Mutations in an antibody Fv designed against an excinuclease ATPase subunit

The target was the excinuclease ATPase subunit from Gammaproteobacteria: MNKLSLATAAALLAASAMQPALARDDKHLLPIQDVLDSADAQGKLGDDVKLHFSTQPQPAIAKTLGGDSSNAKTNAANKSDEEACRWAMLTALMKLQAKARTLGADAVVDIKSNYRNVPFESATEYECHAGAIMAGVSLRATYAKLK

The starting Fv, with heavy (HC) and light (LC) chains each numbered sequentially, was: VH: DVQLQESGPSLVKPSQTLSLTCSVTGDSLAIDILSWIRKFPGNRLEYMGYVELTGQKYYNPSLKSRISITRDTSKNQYYLDLNSVTTEDTATYYCANFFDSYWGQGTLVTVSA VL: DIVLTQSPATLSVTPGNSVSLSCRASQSVGGALHWYQQKSHESPRLLIKAANERVSGIPSRFSGSGSGTDFTLSINSVETEDFGMYFCQQLQTLPYTFGGGTKLEIK

Modelled complex:
Amino acid sequence: MNKLSLATAAALLAASAMQPALARDDKHLLPIQDVLDSADAQGKLGDDVKLHFSTQPQPAIAKTLGGDSSNAKTNAANKSDEEACRWAMLTALMKLQAKARTLGADAVVDIKSNYRNVPFESATEYECHAGAIMAGVSLRATYAKLK
Amino acid sequence: DVQLQESGPSLVKPSQTLSLTCSVTGDSLAIDILSWIRKFPGNRLEYMGYVELTGQKYYNPSLKSRISITRDTSKNQYYLDLNSVTTEDTATYYCANFFDSYWGQGTLVTVSA
Amino acid sequence: DIVLTQSPATLSVTPGNSVSLSCRASQSVGGALHWYQQKSHESPRLLIKAANERVSGIPSRFSGSGSGTDFTLSINSVETEDFGMYFCQQLQTLPYTFGGGTKLEIK
């Protein structure tokens, strides 16, 4: 083997390693129910503020108390994308319930994904974006009081 | 916009517990993960650990069972407790948002007899 | 723990010239690397996230490149306010270790 062939191979590998390392941002559509049924959600989502996702049957509403967004990130290190996404979604839902309590709402309704202001409405799935450092979920919803 | 500010004693005796508070003002729900970092004399930075809004926690194994990171959501405050300190724990302590550029100003803690 | 080795330890430069600061990881961190600036008596300031994404409000003379184990922070046309310490941090594997820093000083 000659030194030129080895140097050429090393240069090609170095060139590949020097390509811009764009942060990974993988889109996932994942089951909402996996978050709600998870052991990790136990004790973290209260029953005092009901959660109703867009396109699910809606409860009878006495009064709306305004719209909001909830953006959440979680650590992705040492987690699968799916696990990190479940934690990010749980965080986003906990934030919505916390704000609902301060407003005197007893429900968060019309919950939908809203990554970069592009809505994704589903009765069964949420949108998550996962990378090497973090996983993120963005939600949009309306606070309400039920009849 | 979020502001972070560390507070606590500047002098702690060896074998005691170092206790610091990080106070959050502004949009406190923007803090998903709160980290503690310290800077030793000589410019060495050490990641100490974090607590997430969900209650998930991480502690650097170098600190073993000496560290506790907790929060009080009603006060928008986060706490660092470091037990059984020695002079090697002398450092400037920072709280920071894990994913964003929000850092507190730092507080120097000297551990000395 | 992943060790980050920054070089040089000190870099003397005349304002207006350009510089590159190196951060080398003991194992691959993919693109999970941040760059910070820290001036005397100030907290760290995030400049570049995820190897090459400049943070909003950071001057365009700062740029980051690299992946895997070799990373570079470039400062084109250094200004007097740029002098201070520069740290890299990896966020691939807990604990999220920092490099030892490069001091950028006036020549």
């Amino acid at each position: 083997m000659n030194k030129l062939s080895l140097a050429t191979a090393a240069a090609l590998l170095a060139a590949s390693a020097m390509q811009p390392a764009l942060a990974r941002d993988d889109k996932h559509l994942l089951p909402i129910q996996d978050v709600l049924d998870s052991a990790d959600a136990q004790g973290k989502l209260g029953d005092d503020v009901k959660l109703h996702f867009s396109t699910q049957p809606q409860p009878a509403i006495a009064k709306t108390l305004g719209g909001d967004s909830s953006n959440a990130k979680t650590n992705a290190a040492n987690k699968s994308d799916e696990e990190a996404c479940r934690w990010a979604m749980l965080t986003a839902l906990m934030k919505l319930q916390a704000k609902a309590r301060t407003l005197g709402a007893d429900a968060v309704v019309d919950i939908k994904s809203n990554y970069r202001n592009v809505p994704f409405e589903s009765a069964t799935e949420y949108e998550c974006h996962a990378g090497a450092i973090m996983a993120g979920v963005s939600l949009r919803a309306t606070y309400a009081k039920l009849k | 916009d979020v502001q972070l500010q560390e507070s606590g004693p500047s002098l702690v005796k060896p074998s005691q517990t170092l206790s610091l508070t990080c106070s959050v003002t502004g949009d406190s729900l923007a803090i998903d993960i709160l980290s503690w970092i310290r800077k030793f004399p000589g410019n060495r930075l050490e990641y100490m650990g974090y607590v997430e809004l969900t209650g998930q926690k991480y502690y650097n194994p170098s600190l073993k069972s000496r560290i506790s990171i907790t929060r009080d959501t009603s006060k928008n405050q986060y706490y660092l407790d470091l037990n059984s300190v020695t002079t090697e724990d002398t450092a400037t302590y920072y709280c920071a948002n894990f994913f964003d550029s929000y850092w507190g100003q730092g507080t120097l803690v000297t551990v000395s007899a | 723990d992943i060790v980050l080795t920054q070089s040089p330890a000190t870099l003397s430069v005349t304002p207006g010239n350009s510089v590159s600061l190196s951060c080398r990881a003991s194992q691959s961190v993919g693109g999970a690397l941040h760059w910070y600036q820290q001036k005397s008596h100030e907290s760290p300031r995030l400049l570049i996230k995820a190897a090459n994404e400049r943070v909003s409000g950071i001057p365009s003379r700062f740029s980051g490149s690299g992946s895997g184990t070799d990373f570079t922070l470039s400062i084109n046309s250094v200004e007097t306010e740029d002098f201070g310490m520069y740290f890299c941090q990896q966020l691939q594997t807990l604990p999220y270790t920092f490099g030892g820093g490069t001091k950028l000083e006036i020549k």

All structures and binding outcomes here were predicted, with no experimental measurements behind them.

Trial 1 combined HC L53R, HC F99W and LC G31P. The leucine had rested on target T91 and K95, the phenylalanine on target K73, T74, I133 and M134, and the glycine had grazed target A21. Predicted affinity fell. On the target, arginine kept the same partners, tryptophan exchanged T74 for N75, and proline reached A132. Positive charge beside target K95 may have contributed.

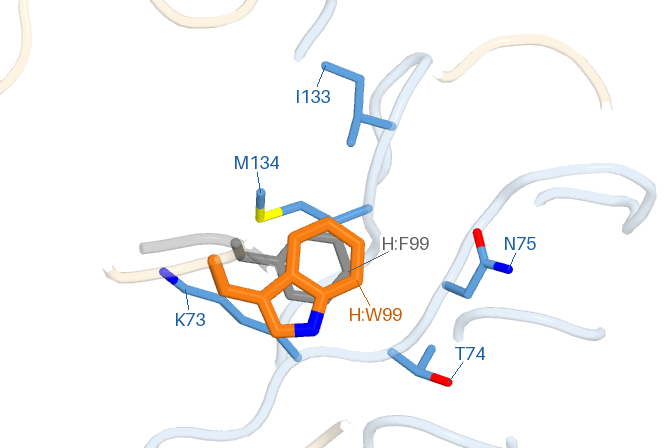
HC F99W, with the old side chain gray, the new one orange, and target K73, T74, N75, I133 and M134 blue. Each close-up shows one of several predicted models, with close polar atoms joined by dashes; the text follows the consensus of the predictions, so the two can differ.

Trial 2 made HC E52Y and LC L91G. The glutamate had hydrogen-bonded to target T74 and formed a salt bridge with target K79, while the leucine had touched target I133. The modelled interaction got weaker. Tyrosine met target T74, N75 and W87, but HC Q56 lost its hydrogen bonds and glycine gave up target I133. Either loss could have outweighed the gains.

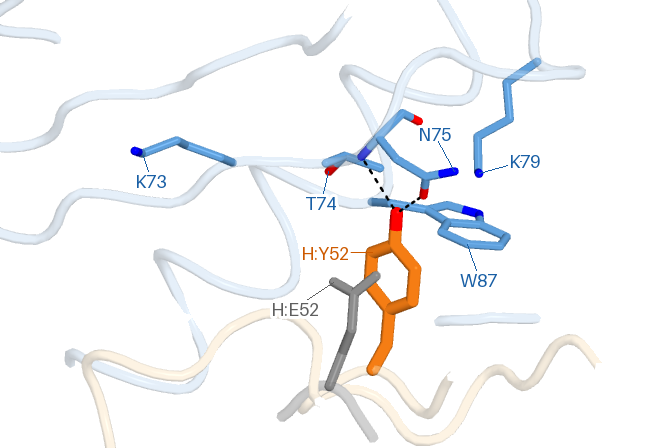
HC E52Y with target T74, N75, K79 and W87.

Trial 3 introduced HC D32N, HC T54L and LC A50R. On the target, the aspartate had bonded to K95 and the K73 backbone, the threonine had touched K44, W87 and T91, and the alanine had skimmed A23 and I133. The variant was predicted to bind more weakly. Leucine added target L90 and M94, and arginine met target I133, but asparagine kept only faint contacts. Losing the salt bridge was a plausible cost.

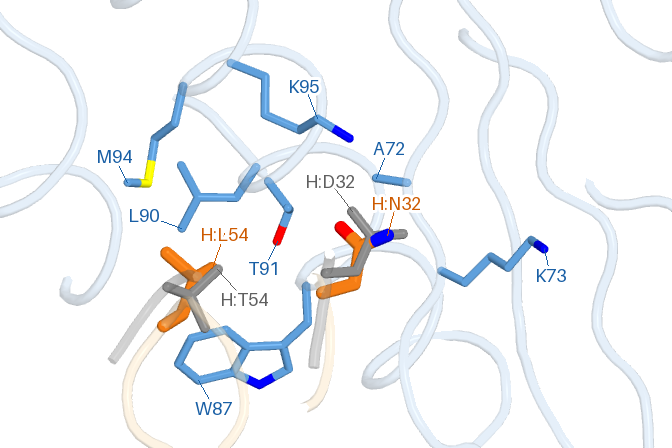
HC T54L and D32N with target K73, W87, L90, T91, M94 and K95.

Trial 4 paired HC F99Y with LC L94Q. The phenylalanine had spanned target K73, T74, I133 and M134, and the leucine had brushed target N75 and N78. Predicted affinity was about the same, so the baseline stayed. Tyrosine retained target I133 and M134, while glutamine remained loosely engaged. A new bond from HC Q56 to target T74 may have offset the loss of the HC E52 salt bridge.

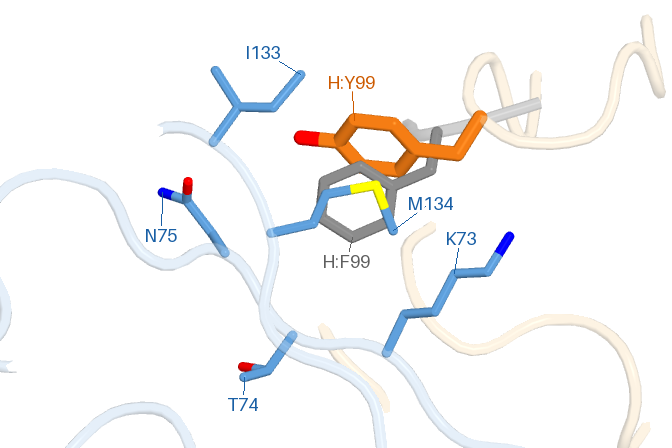
HC F99Y with target K73, T74, I133 and M134.

Trial 5 made HC T54R and LC A32Q, replacing a threonine against target K44, W87 and T91 and an alanine against target I133. Predicted affinity fell sharply. The complex could not be modelled reliably, leaving no contacts to interpret. A long, positive side chain near target K44 was one possible cause.

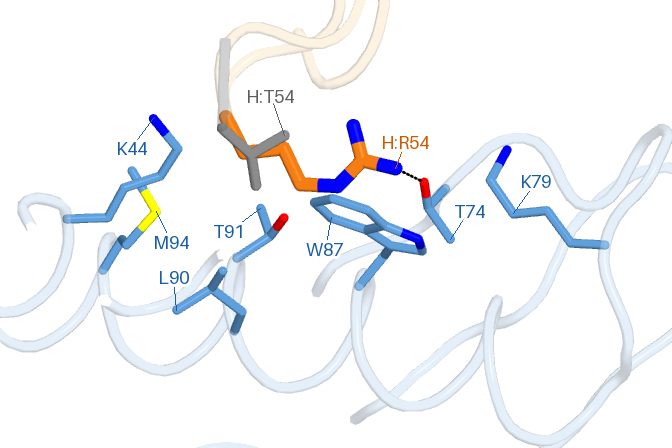
HC T54R with target K44, K79, W87 and T91.

Trial 6 combined HC Q56R, LC A50T and LC L94Y. The glutamine had hydrogen-bonded to target K79 and W87; the alanine had grazed target A23 and I133, and the leucine target N75 and N78. The modelled interaction was essentially unchanged, and the mutations were dropped. On the target, arginine bonded to T74, threonine met I133, and tyrosine engaged N75, A77 and N78. Repulsion between arginine and target K79, which lost its salt bridge to HC E52, may have cancelled those gains.

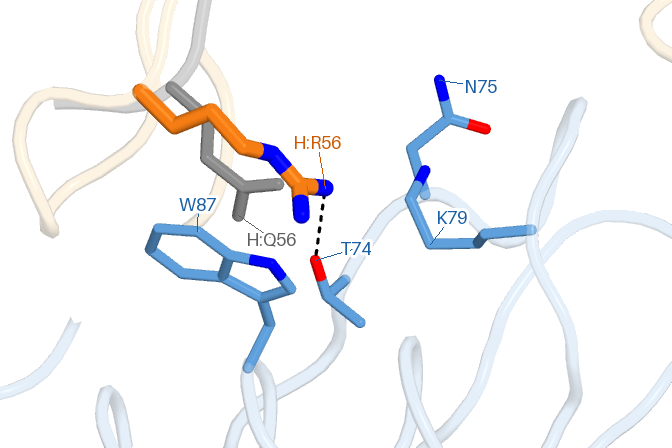
HC Q56R with target T74, K79 and W87.

Trial 7 tested HC F99V and LC A32W. Both original residues had touched target I133, with the phenylalanine also covering target K73, T74 and M134. Predicted affinity held roughly steady, and the baseline remained. Valine kept only target M134, while tryptophan covered target A132 and I133, perhaps replacing the lost hydrophobic contact.

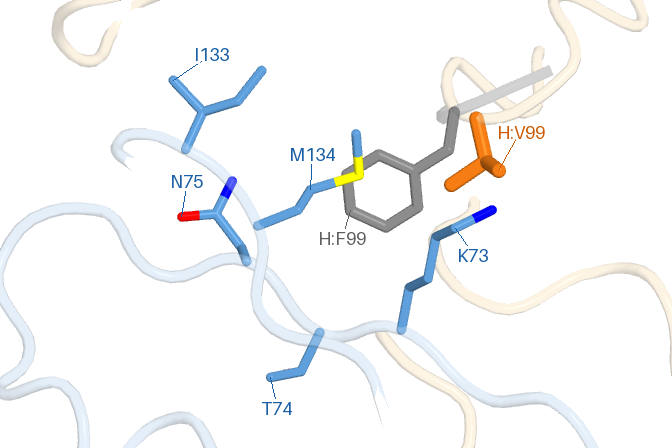
HC F99V with target K73, T74, I133 and M134.

Trial 8 made HC Y50R and LC L91K. The tyrosine had lain against target N75 and hydrogen-bonded to it, and the leucine had met target I133. This variant was predicted to bind much more weakly, and no dependable binding geometry emerged. Burying positive charges against uncharged partners was probably costly, though neither mutation was tested alone.

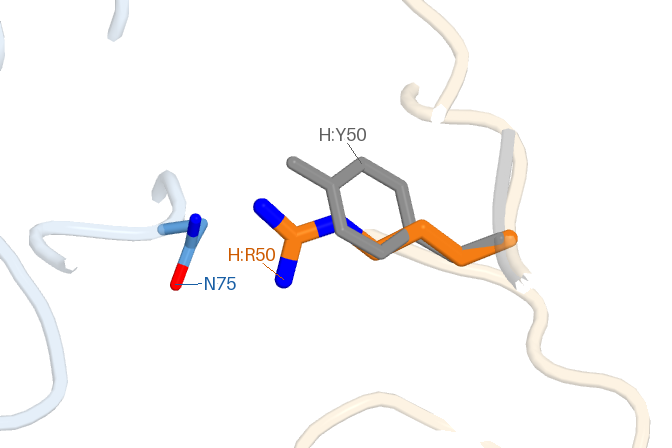
HC Y50R with target N75, the variant overlaid on the baseline's pose.

Trial 9 introduced LC L91F and LC L94F. The first leucine had contacted target I133, and the second had skimmed target N75 and N78. The modelled interaction got far weaker. LC F91 still reached target I133, but LC F94 had no stable partner, and HC I33, Q56 and F99 lost contacts. The rigid rings may have shifted how the Fv sat.

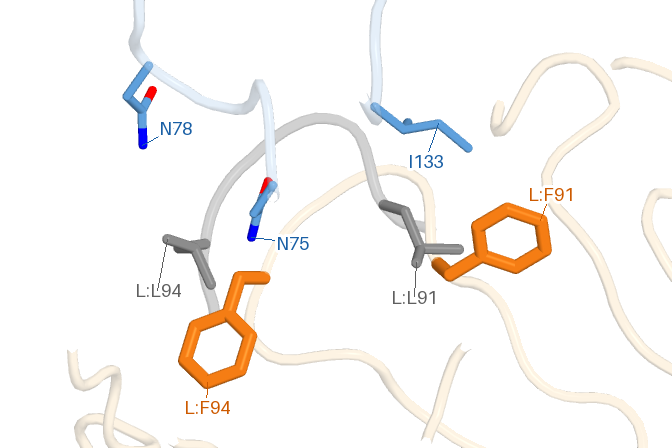
LC L91F and L94F with target N75, N78 and I133.

Trial 10 paired LC G31T with LC T93N. The glycine had grazed target A21, and the threonine had lacked a consistent partner. Predicted affinity rose, and this became the baseline. LC T31 settled against target A21, and LC N93 lightly touched target A77 and N78. New hydrogen bonds joined the LC L94 backbone to target N78 and HC E52 to the target N75 backbone. Closer pairing with this polar loop probably helped, although HC I33 lost its packing.

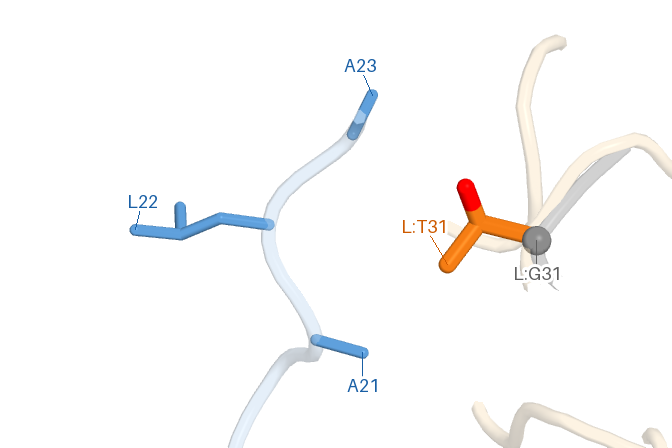
LC G31T with target A21, L22 and A23.

Trial 11 combined HC D32N, HC Q56W and LC L91W. On the target, the aspartate had bonded to K95 and the K73 backbone, the glutamine to K79 and W87, and the leucine had touched I133. Predicted affinity dropped steeply, with no trustworthy model of the complex. Removing a salt bridge while adding bulky rings may have spoiled the fit.

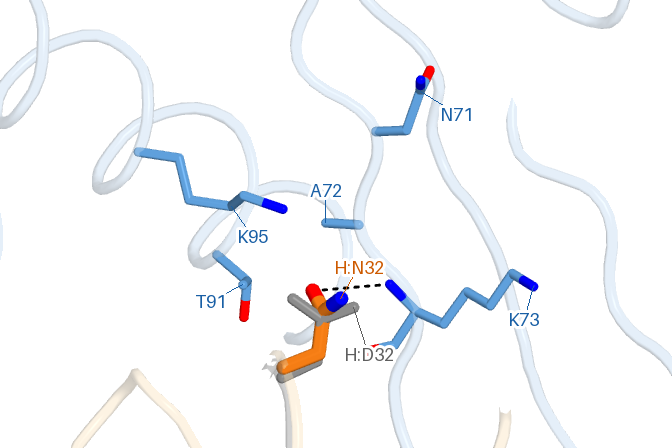
HC D32N with target A72, K73 and K95.

Trial 12 made HC D32Q, HC T54W and LC Y96H. On the target, the aspartate had held K73 and K95, the threonine had nestled among K44, W87, L90, T91 and M94, and the tyrosine had bonded to N75. The modelled interaction became much weaker. Histidine kept that bond, and glutamine bonded to the backbone of target N71 and K73 but formed no salt bridge. Tryptophan lost target W87 and L90. Both the missing charge and the added bulk may have mattered.

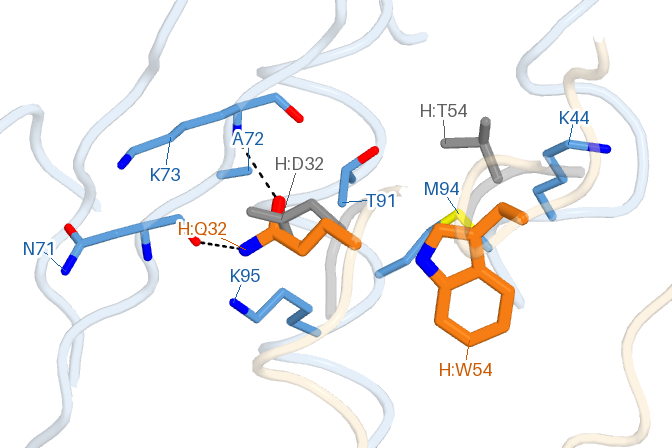
HC T54W and D32Q with target K44, N71, K73, T91, M94 and K95.

Trial 13 tested HC L53A and HC D100N. The leucine had leaned on target T91 and K95, and the aspartate had formed a salt bridge with target K73. Far weaker binding was predicted. Alanine only brushed target T91 and M94, and asparagine scarcely reached target K73. Lost helix packing and lost charge pairing were both likely causes.

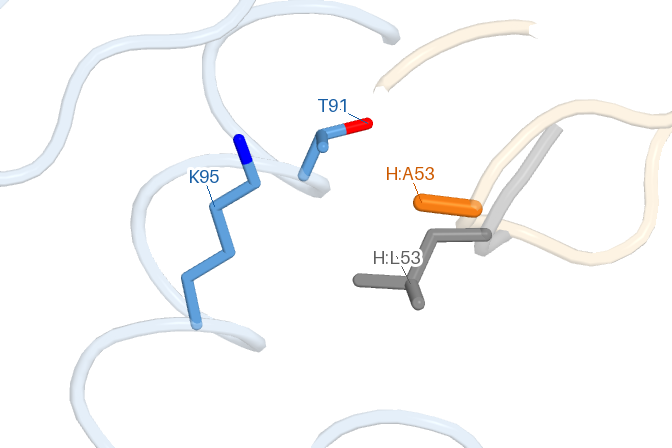
HC L53A with target T91 and K95.

Trial 14 introduced HC I33M, HC T54N and HC S101G. The isoleucine had grazed target N75, the threonine had sat among target K44, W87, L90, T91 and M94, and the serine had made no lasting contact. The variant was predicted to bind more tightly and became the baseline. Methionine lay against target N75, asparagine hydrogen-bonded to target T91 and the target W87 backbone, and glycine stayed unengaged. HC E52, HC Q56 and LC N93 gained bonds to target N75, T74 and N78, respectively. This wider polar network probably helped, though no single mutation could be credited.

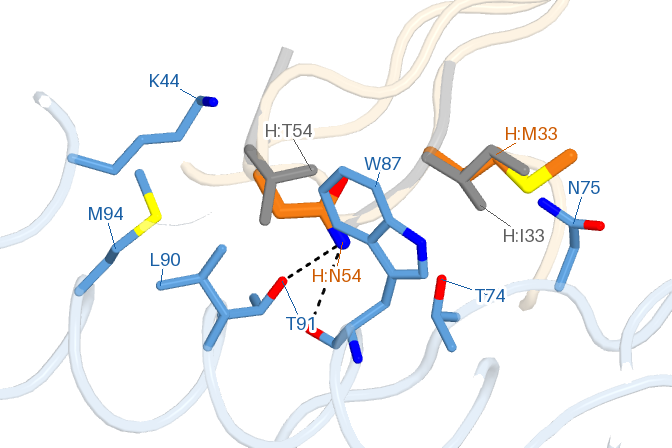
HC T54N and I33M with target N75, W87 and T91.

Trial 15 combined HC F99R, LC N52T and LC L94F. On the target, the phenylalanine had covered K73, T74 and M134, the asparagine had skimmed A21, and the leucine had touched A77 and bonded through its backbone to N78. Predicted affinity fell a long way. Arginine bonded to the target N71 backbone but left target M134 and approached target K95. LC T52 changed little, and LC F94 only grazed target N78. Charge repulsion and a looser hold on the loop were plausible reasons.

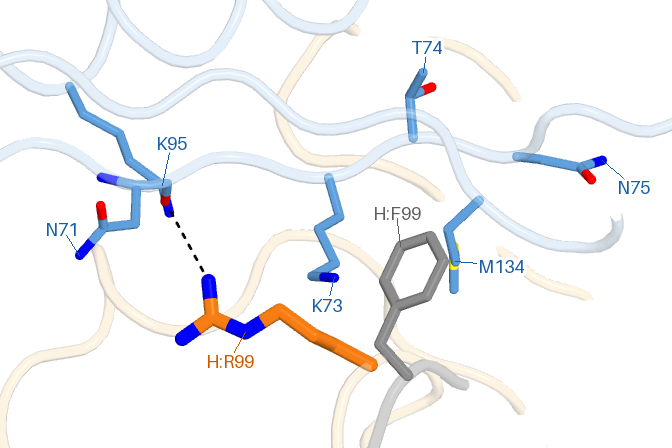
HC F99R with target N71, K73, K95 and M134.

Trial 16 made HC D32T, HC F99L and LC T31W. On the target, the aspartate had bonded to K73 and K95, the phenylalanine had covered K73, T74 and M134, and the threonine had lightly touched A21, L22, A23 and A132. The modelled interaction weakened greatly. Leucine preserved the phenylalanine's contacts, and tryptophan lay along target A21 to A23. HC T32 kept the bond to the target K73 backbone but lacked the salt bridge, again suggesting that the charge mattered.

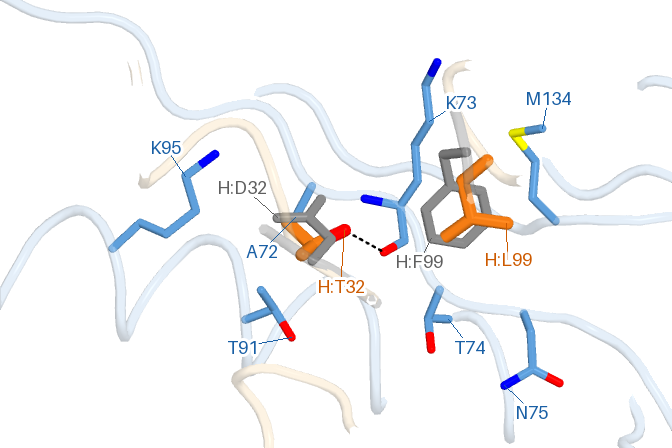
HC F99L and D32T with target K73, T74, T91, K95 and M134.

The best design came from trial 14, carried LC G31T and T93N with HC I33M, T54N and S101G, and was predicted to bind far more tightly than the start: VH: DVQLQESGPSLVKPSQTLSLTCSVTGDSLAIDMLSWIRKFPGNRLEYMGYVELNGQKYYNPSLKSRISITRDTSKNQYYLDLNSVTTEDTATYYCANFFDGYWGQGTLVTVSA VL: DIVLTQSPATLSVTPGNSVSLSCRASQSVGTALHWYQQKSHESPRLLIKAANERVSGIPSRFSGSGSGTDFTLSINSVETEDFGMYFCQQLQNLPYTFGGGTKLEIK

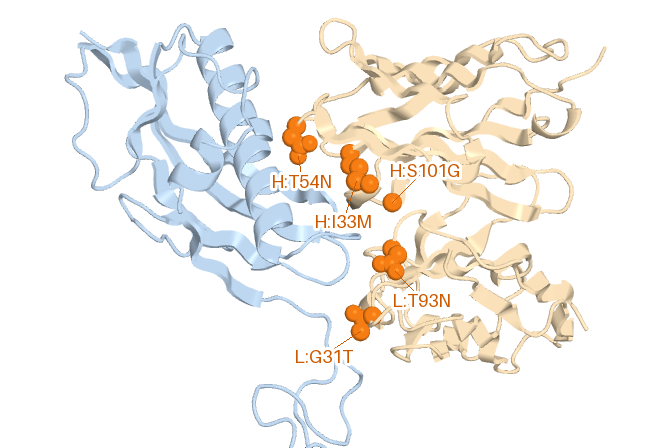
The final complex, with the target pale blue, the binder pale orange and side chains that differ from the start as orange spheres.

Overall, the predictions favored an acidic residue at HC 32, facing target K95. Every neutral replacement came with weaker predicted binding, though always alongside other mutations. They also favored hydrogen-bonding partners for target T74 to K79, supplied by HC Y50, E52 and Q56 and by LC N93, Y96 and the L94 backbone, with HC M33 packed alongside. Against the target helix, the preferred pair was hydrophobic HC L53 and small, polar HC N54. Target I133 and M134 suited nonpolar cover from HC F98 and F99 and LC A32 and L91, although variants with tyrosine or valine at HC 99 were tolerated.

The predictions disfavored combinations that put arginine near the target's lysines at HC 53, 54 or 99, placed positive charge at HC 50 and LC 91, or shortened HC L53 while neutralizing HC D100. Variants with large rings at HC 54 or LC 91, or phenylalanine at LC 94, were also predicted to bind much more weakly.